A histidine on a helical stretch of the target, a HIT family protein, sits in the middle of the site studied here, with charged and small nonpolar side chains around it. The binder is a nanobody, numbered sequentially along its chain rather than by an antibody scheme. None of these binders has been made or assayed, so every structure and binding effect is a computed prediction.

Target sequence: MNDTIRKFGYPDSTVKEFTNWIILLRPHQLTLGSLVLVCKEPATAFSAVSTEAFAELRQVTTQVERGLQGAFRYDKINYLMLMMVDPHVHFHVVPRYGQERTFEGQKFYDYAWPGPPDFSRGNQTTEETNRAILAHLKAFY

Starting nanobody: QVQLVESGGALVQPGGSLRLSCAASGFTSPIEHMRWYRQAPGKEREWVAGMFAKSGKKSYEDSVKGRFTISRDDARNTVYLQMNSLKPEDTAVYYCNVFARDVYWGQGTQVTVSS

In silico complex, binder last:
Amino acid sequence: MNDTIRKFGYPDSTVKEFTNWIILLRPHQLTLGSLVLVCKEPATAFSAVSTEAFAELRQVTTQVERGLQGAFRYDKINYLMLMMVDPHVHFHVVPRYGQERTFEGQKFYDYAWPGPPDFSRGNQTTEETNRAILAHLKAFY
Amino acid sequence: QVQLVESGGALVQPGGSLRLSCAASGFTSPIEHMRWYRQAPGKEREWVAGMFAKSGKKSYEDSVKGRFTISRDDARNTVYLQMNSLKPEDTAVYYCNVFARDVYWGQGTQVTVSS
Repeated sequence: MNDTIRKFGYPDSTVKEFTNWIILLRPHQLTLGSLVLVCKEPATAFSAVSTEAFAELRQVTTQVERGLQGAFRYDKINYLMLMMVDPHVHFHVVPRYGQERTFEGQKFYDYAWPGPPDFSRGNQTTEETNRAILAHLKAFY
Repeated sequence: QVQLVESGGALVQPGGSLRLSCAASGFTSPIEHMRWYRQAPGKEREWVAGMFAKSGKKSYEDSVKGRFTISRDDARNTVYLQMNSLKPEDTAVYYCNVFARDVYWGQGTQVTVSS
């Protein structure tokens, strides 16, 4: 279990765990349902990920997309591999919305739509709201 | 070990009322959220109502606001869904869902609203 996984709050933030990948709730909700998809391997370069982990990514991304669509009905989805601070292979998974969304009484915005995600602008959420988002996502996995 | 048992589903006429119950047992972690979901044949599961255990804050899907009420009886460790002014489109299997470190589901209870 690499340090990037722990930094994103494993195990408490876990939406779904696979053999080679983990889907975690992103603590700062860029958009509603923002996730981190982390490879369990110690690899720090995308090309160094195993054949097995690459193969599994088909199933993993299918489930990410179905779960997020069921939970939040996003308009578009973005996968961003940056790895500037956290060195292990991971994607920020950002559902995108052309209009505001309401989740359990709170409004969520996609401030950068239709442009690329802006990591400096996100939705303010409490711990309670993040736990509610996590629980709702897990209901679709 | 953990059990959620729904009851109260029935056949009712439009405009009728039902109260669903979800008896919870076997939890070792504190319950954080209690929710009702429903699924009609051939459709995706959808969220209906939710309640935060600590704050007691309640929320509802737009189509049920003003008609449905979620509640909890801590002494009986039971979650309720009071459903009033029922419509044919409310016909579904209703599932109790509890978050306590992980997500747990009941088996579902059938609600049918038909003339």

That histidine is the target's H136. The site runs along the helical surface from E128 to F140 and takes in E104 on a nearby loop. The nanobody approaches with its CDR loops and with framework residues such as Y37, W47 and W105. Each step alters the running best, initially the starting nanobody, and is compared with it.

## Step 1: H33F

The binder's H33, in CDR1, rests against the target's R131 and A132. Rate H33F as positive, negative, or null for affinity.

Prediction: Positive, most likely. F33 keeps both neighbours and also reaches the target's A135. A slightly larger, nonpolar ring probably suits this patch of alanine methyl groups. Elsewhere, the binder's S55 loses its hydrogen bond to E128, and its F99 draws away from R131 and L134. H33F is carried forward.

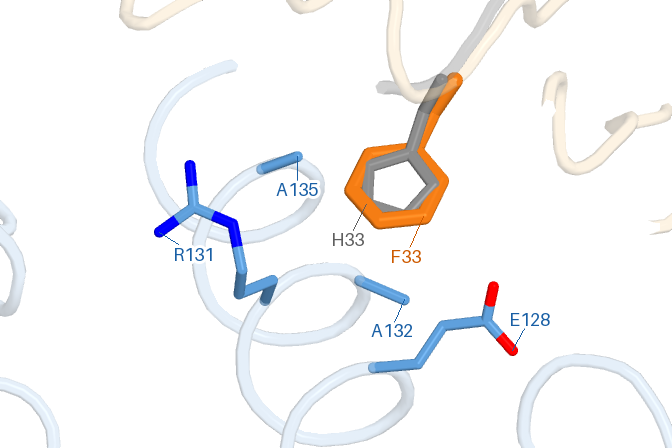
H33F with the target's E128, R131, A132 and A135; in the close-ups, the old side chain is gray, the new one orange and the target's residues blue. The close-ups each come from a single predicted structure, whose polar contacts are dashed; the text counts only contacts that most of the models share.

## Step 2: R35F and V103K

The binder's R35, in CDR1, forms a salt bridge with the target's E104, hydrogen-bonds to the A132 backbone and lies against H136. Its V103, in CDR3, touches the target's K138. What's the binding verdict on R35F with V103K?

Prediction: Unfavorable, with much weaker binding expected. No reliable pose emerges. Phenylalanine cannot make the arginine's polar bonds, and the new lysine could repel K138, but the blame cannot be divided between them. Both are dropped.

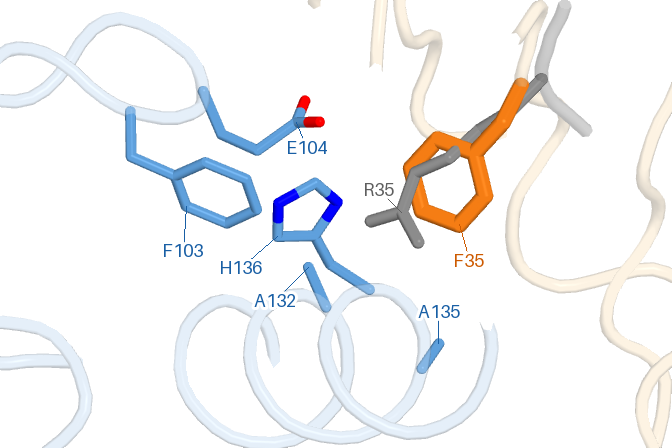
R35F with the target's F103, E104, A132, A135 and H136.

## Step 3: F99I

In CDR3, the binder's F99 lies against the target's A135 and K138. Is F99I likely to make the binder stickier toward the target?

Prediction: No, likely far less sticky. The variant cannot be placed on the target with confidence. Isoleucine is also hydrophobic but is shorter and branched, so the reach and flat face of the ring may be what matters. F99 stays.

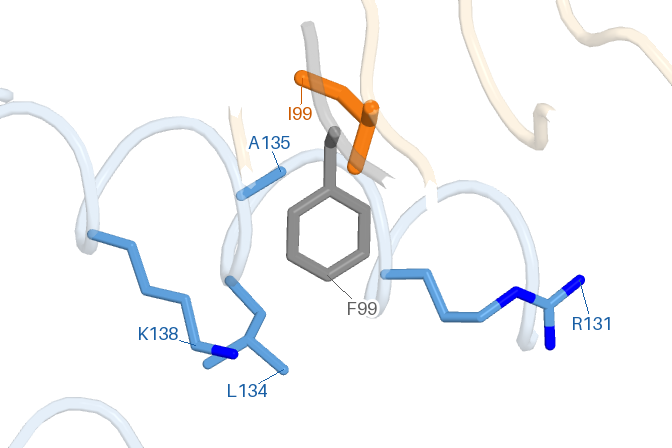
F99I with the target's R131, L134, A135 and K138.

## Step 4: E32Q and D102R

The binder's E32, in CDR1, pairs with the target's R131, and its D102, in CDR3, pairs with K138. Should the variant with E32Q and D102R be considered a downgrade from the running best?

Prediction: Yes, a large downgrade in the model, with no trustworthy pose. One substitution neutralizes an acid facing a positive residue, and the other brings like charges together. Either or both could be responsible, and neither is kept.

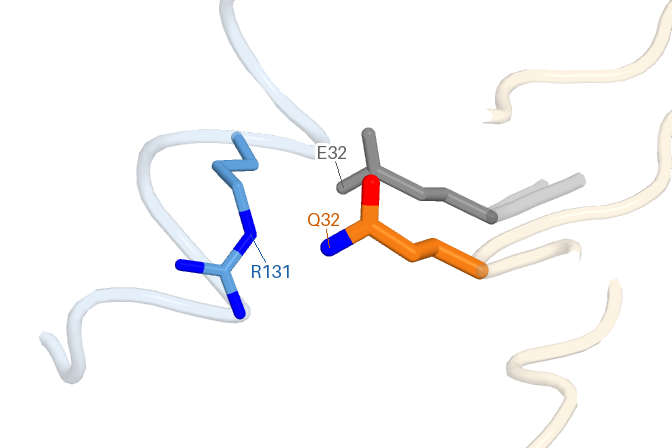
E32Q with the target's R131.

## Step 5: F99D

The binder's F99 still covers the target's A135 and K138. Is binding to the target preserved in the F99D variant?

Prediction: No, it is expected to fall sharply, and the binding position becomes uncertain. Aspartate might in principle pair with K138, but it probably cannot replace the ring's nonpolar surface and would be costly to bury beside an alanine. The running best is unchanged.

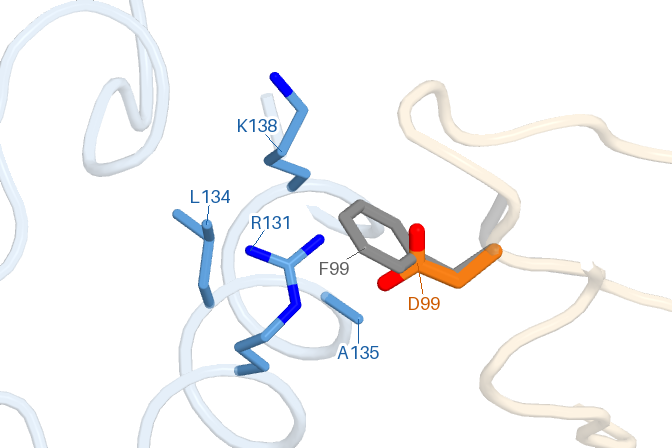
F99D, with the variant laid onto the earlier design's pose, beside the target's R131, L134, A135 and K138.

## Step 6: K57D

In the running best, the binder's K57, in CDR2, hydrogen-bonds to the backbone of the target's E104. Comment on whether K57D favours or disfavours binding.

Prediction: It disfavours binding in the model. D57 finds no lasting partner, probably because it is short and cannot donate the lysine's hydrogen bond. Farther off, the binder's F99 loses A135 and K138, its D102 loses the salt bridge, and its E32 comes near the like-charged E128. The binder's V103 gains contact with A135, apparently too little to compensate. K57 stays.

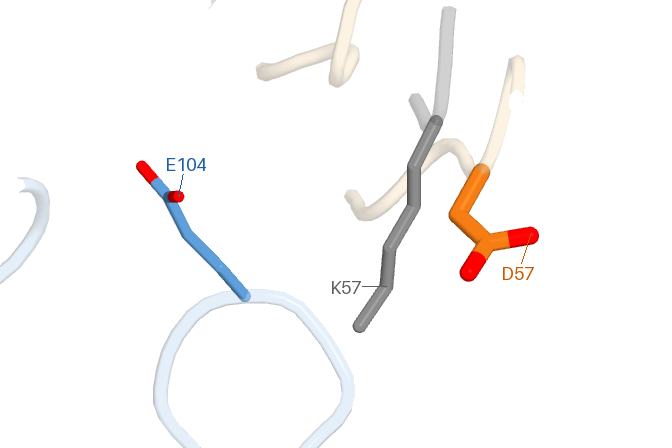
K57D with the target's E104.

## Step 7: R35Y

The binder's R35 links the target's loop and helix through E104, the A132 backbone and H136. Rate R35Y as positive, negative, or null for affinity.

Prediction: Strongly negative, most likely. Y35 hydrogen-bonds to both E104 and the A132 backbone and touches A135, but the salt bridge and the H136 contact are gone. Hydrogen bonds alone appear not to replace the charge, and a rigid ring may fit poorly where a flexible chain lay. R35 is retained.

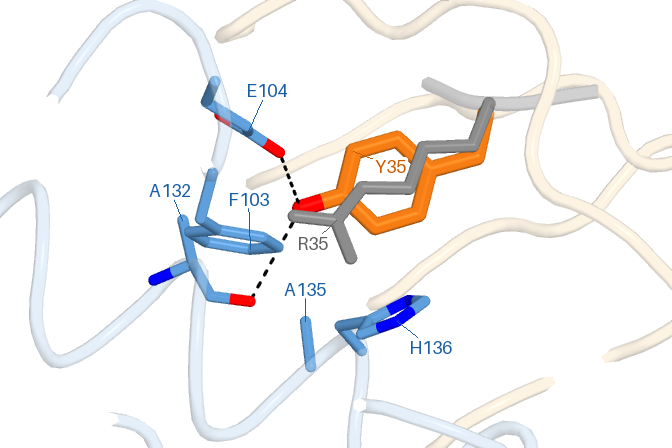
R35Y with the target's F103, E104, A132, A135 and H136.

## Step 8: R35N

The same arginine still engages the target's E104, A132 and H136. What's the binding verdict on R35N?

Prediction: Unfavorable, with weaker binding expected. N35 makes no steady contact, presumably being too short. Yet the loss is milder than with tyrosine, which suggests that losing the arginine is one cost and accommodating a ring is another. R35N is set aside.

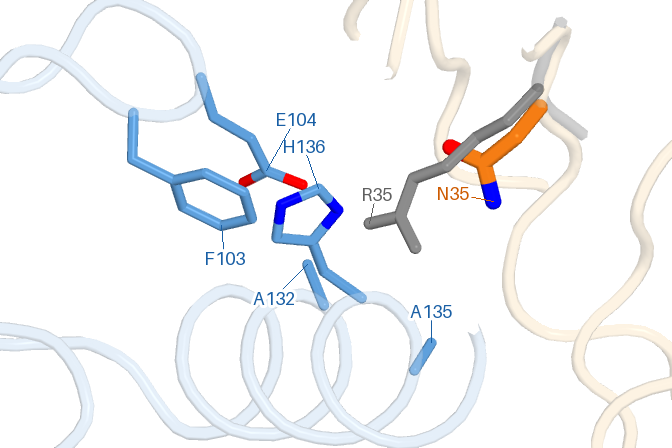
R35N with the target's F103, E104, A132, A135 and H136.

## Step 9: F52N

The binder's F52, in CDR2, sits against the target's E104, E128 and A132. Is F52N likely to make the binder stickier?

Prediction: Yes, likely stickier. N52 gives up that packing for a hydrogen bond to E128, and the binder's F99 regains contact with R131. A space flanked by glutamates probably suits a hydrogen-bond donor better than a nonpolar ring. F52N joins the running best.

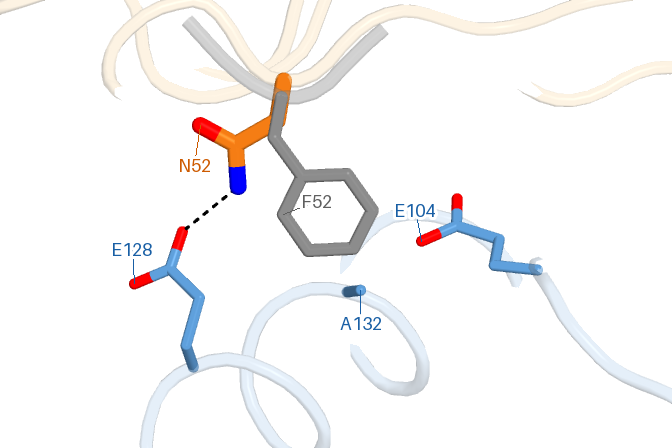
F52N with the target's E104, E128 and A132.

## Step 10: F99Q

The binder's F99 now touches the target's R131, A135 and K138. Should F99Q be considered a downgrade from the running best?

Prediction: Yes, a downgrade in the model. Q99 hydrogen-bonds to the R131 backbone, and the pose shifts. The binder's F33 leaves R131 and A135 for E128, its R35 loses the bond to A132, and its K57 picks up G105. Glutamine is less damaging than isoleucine or aspartate, perhaps thanks to its length and new bond, but the ring seems needed to seat the binder. F99 stays.

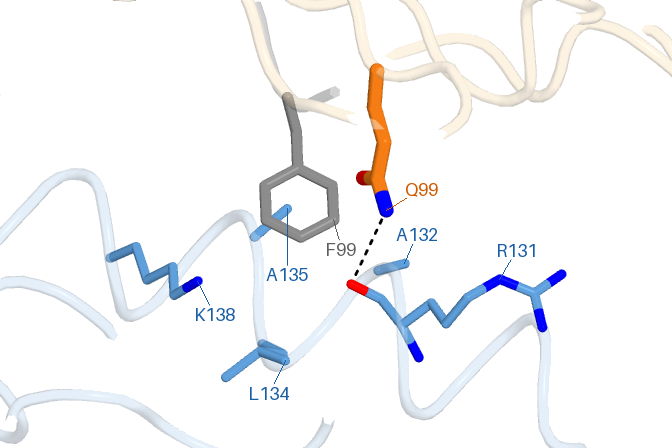
F99Q with the target's R131, A132, L134, A135 and K138.

## Step 11: D102E

The binder's D102 forms a salt bridge with the target's K138. Is binding preserved in the D102E variant?

Prediction: Yes, essentially preserved in the model. E102 has no steady contact with the target, so this bridge probably contributes little, as is common for charge pairs exposed to water. With no gain, D102 remains.

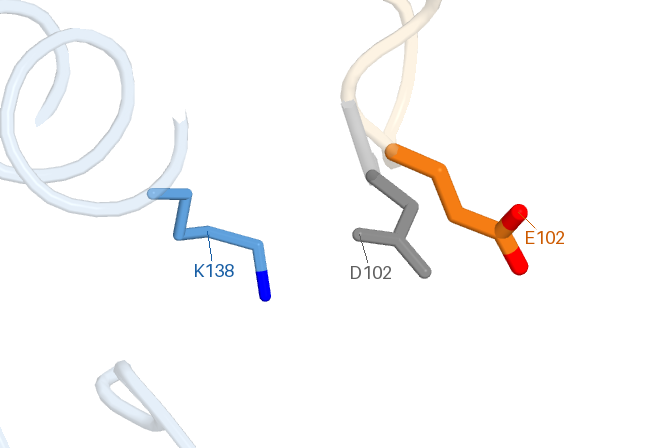
D102E with the target's K138.

## Step 12: F33W

The binder's F33 lies over the target's R131, A132 and A135. Comment on whether F33W favours or disfavours binding.

Prediction: It strongly disfavours binding in the model. W33 keeps A132 but trades R131 and A135 for E104. The binder's K57 loses its bond to the E104 backbone, and its F99 loses K138. The patch seems to have room for phenylalanine but not for tryptophan's fused rings. F33 is retained.

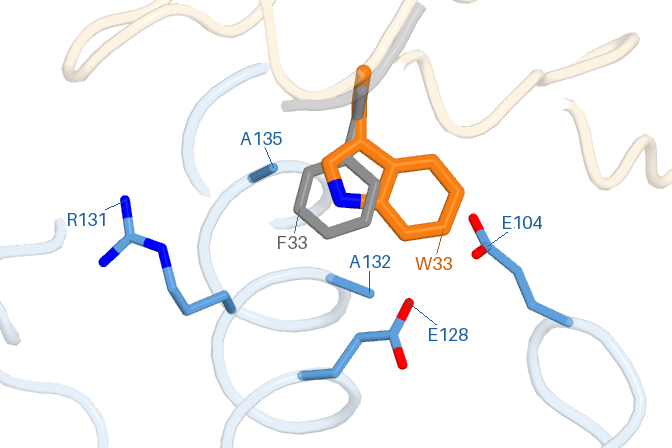
F33W with the target's E104, E128, R131, A132 and A135.

## Step 13: K58I and V103P

The binder's K58, in CDR2, has no steady target contact, while its V103 leans on the target's K138. Rate K58I with V103P as positive, negative, or null for affinity.

Prediction: Positive, most likely. I58 also stays clear of the target, P103 keeps the K138 contact, and the binder's F99 lets go of R131. These contacts do not explain the gain. Proline may stiffen CDR3, or isoleucine may steady the local backbone, but neither is tried alone. Both are carried forward.

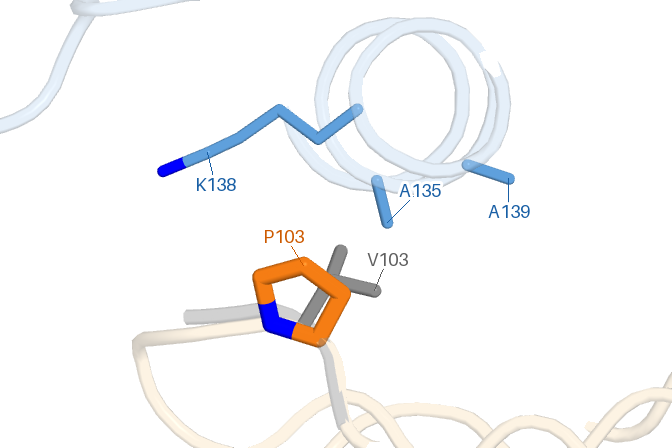
V103P with the target's A135, K138 and A139.

## Step 14: D102E

Now followed by a proline, the binder's D102 still pairs with the target's K138. What's the binding verdict on D102E in this setting?

Prediction: Indifferent, with no real change expected. This time E102 keeps the salt bridge. The outcome is the same with or without it, which again suggests a minor role. D102 remains.

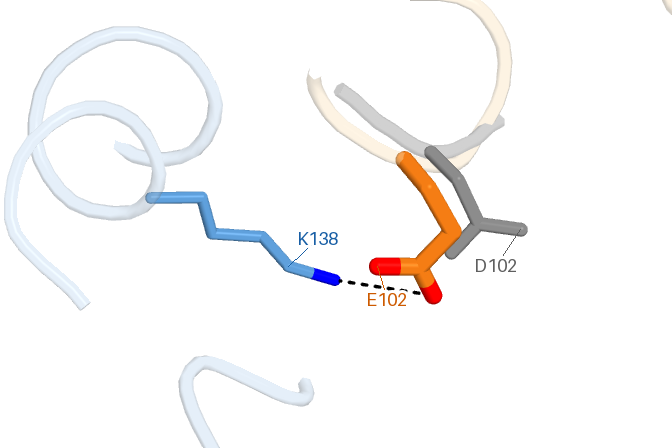
D102E with the target's K138.

## Step 15: N52R

The binder's N52 hydrogen-bonds to the target's E128. Is N52R likely to make the binder stickier?

Prediction: Yes, likely stickier. R52 forms salt bridges with both E104 and E128, lies along E128 and hydrogen-bonds to T129. Arginine probably extends the benefit of a donor here by adding reach and a complementary charge. The binder's D102 loses its bridge to K138, yet the design still comes out ahead. N52R is kept.

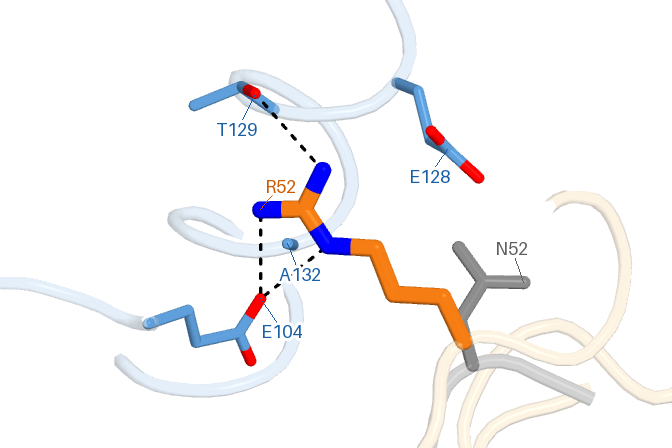
N52R with the target's E104, E128, T129 and A132.

## The overall best

The best design carries H33F, F52R (by way of asparagine), K58I and V103P. It is predicted to bind far better than the starting nanobody, with a confidently modelled interface.

Final nanobody: QVQLVESGGALVQPGGSLRLSCAASGFTSPIEFMRWYRQAPGKEREWVAGMRAKSGKISYEDSVKGRFTISRDDARNTVYLQMNSLKPEDTAVYYCNVFARDPYWGQGTQVTVSS

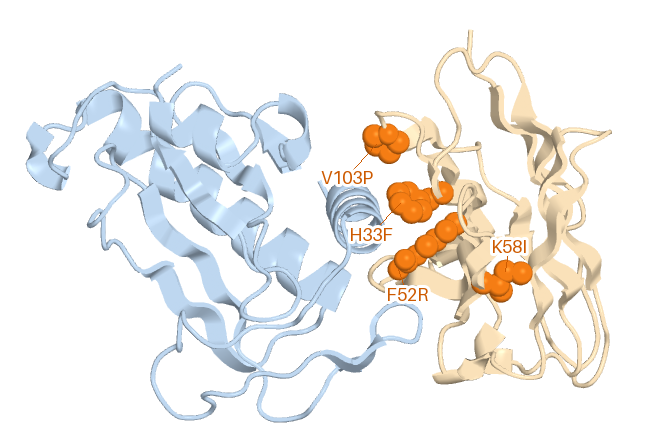
The whole final complex, with the target pale blue, the binder pale orange and the side chains that differ from the start as orange spheres.

## What this target wants

Toward the target's acidic E104 and E128, the predictions favour long, positive side chains: arginine at binder positions 35 and 52, supported by K57 bonding to the loop backbone. Over the helical surface around A132 and A135, they favour phenylalanine at binder positions 33 and 99.

In the final model, the binder's Y37, W47 and W105 cover the target's H136, A139 and F140, its S55 bonds to E128, and its E32 pairs with R131. None of these is varied alone, so their individual worth is unknown. Binder position 102 accepts either acid, and I58 and P103 are supported only as a pair.

The predictions argue against a ring or a short neutral side chain at binder position 35, tryptophan at 33, aspartate at 57, replacing the ring at 99, and combining E32Q with D102R. They favour matching charge to the acidic patch and ring size to the helix, since a new hydrogen bond does not make up for a poor fit.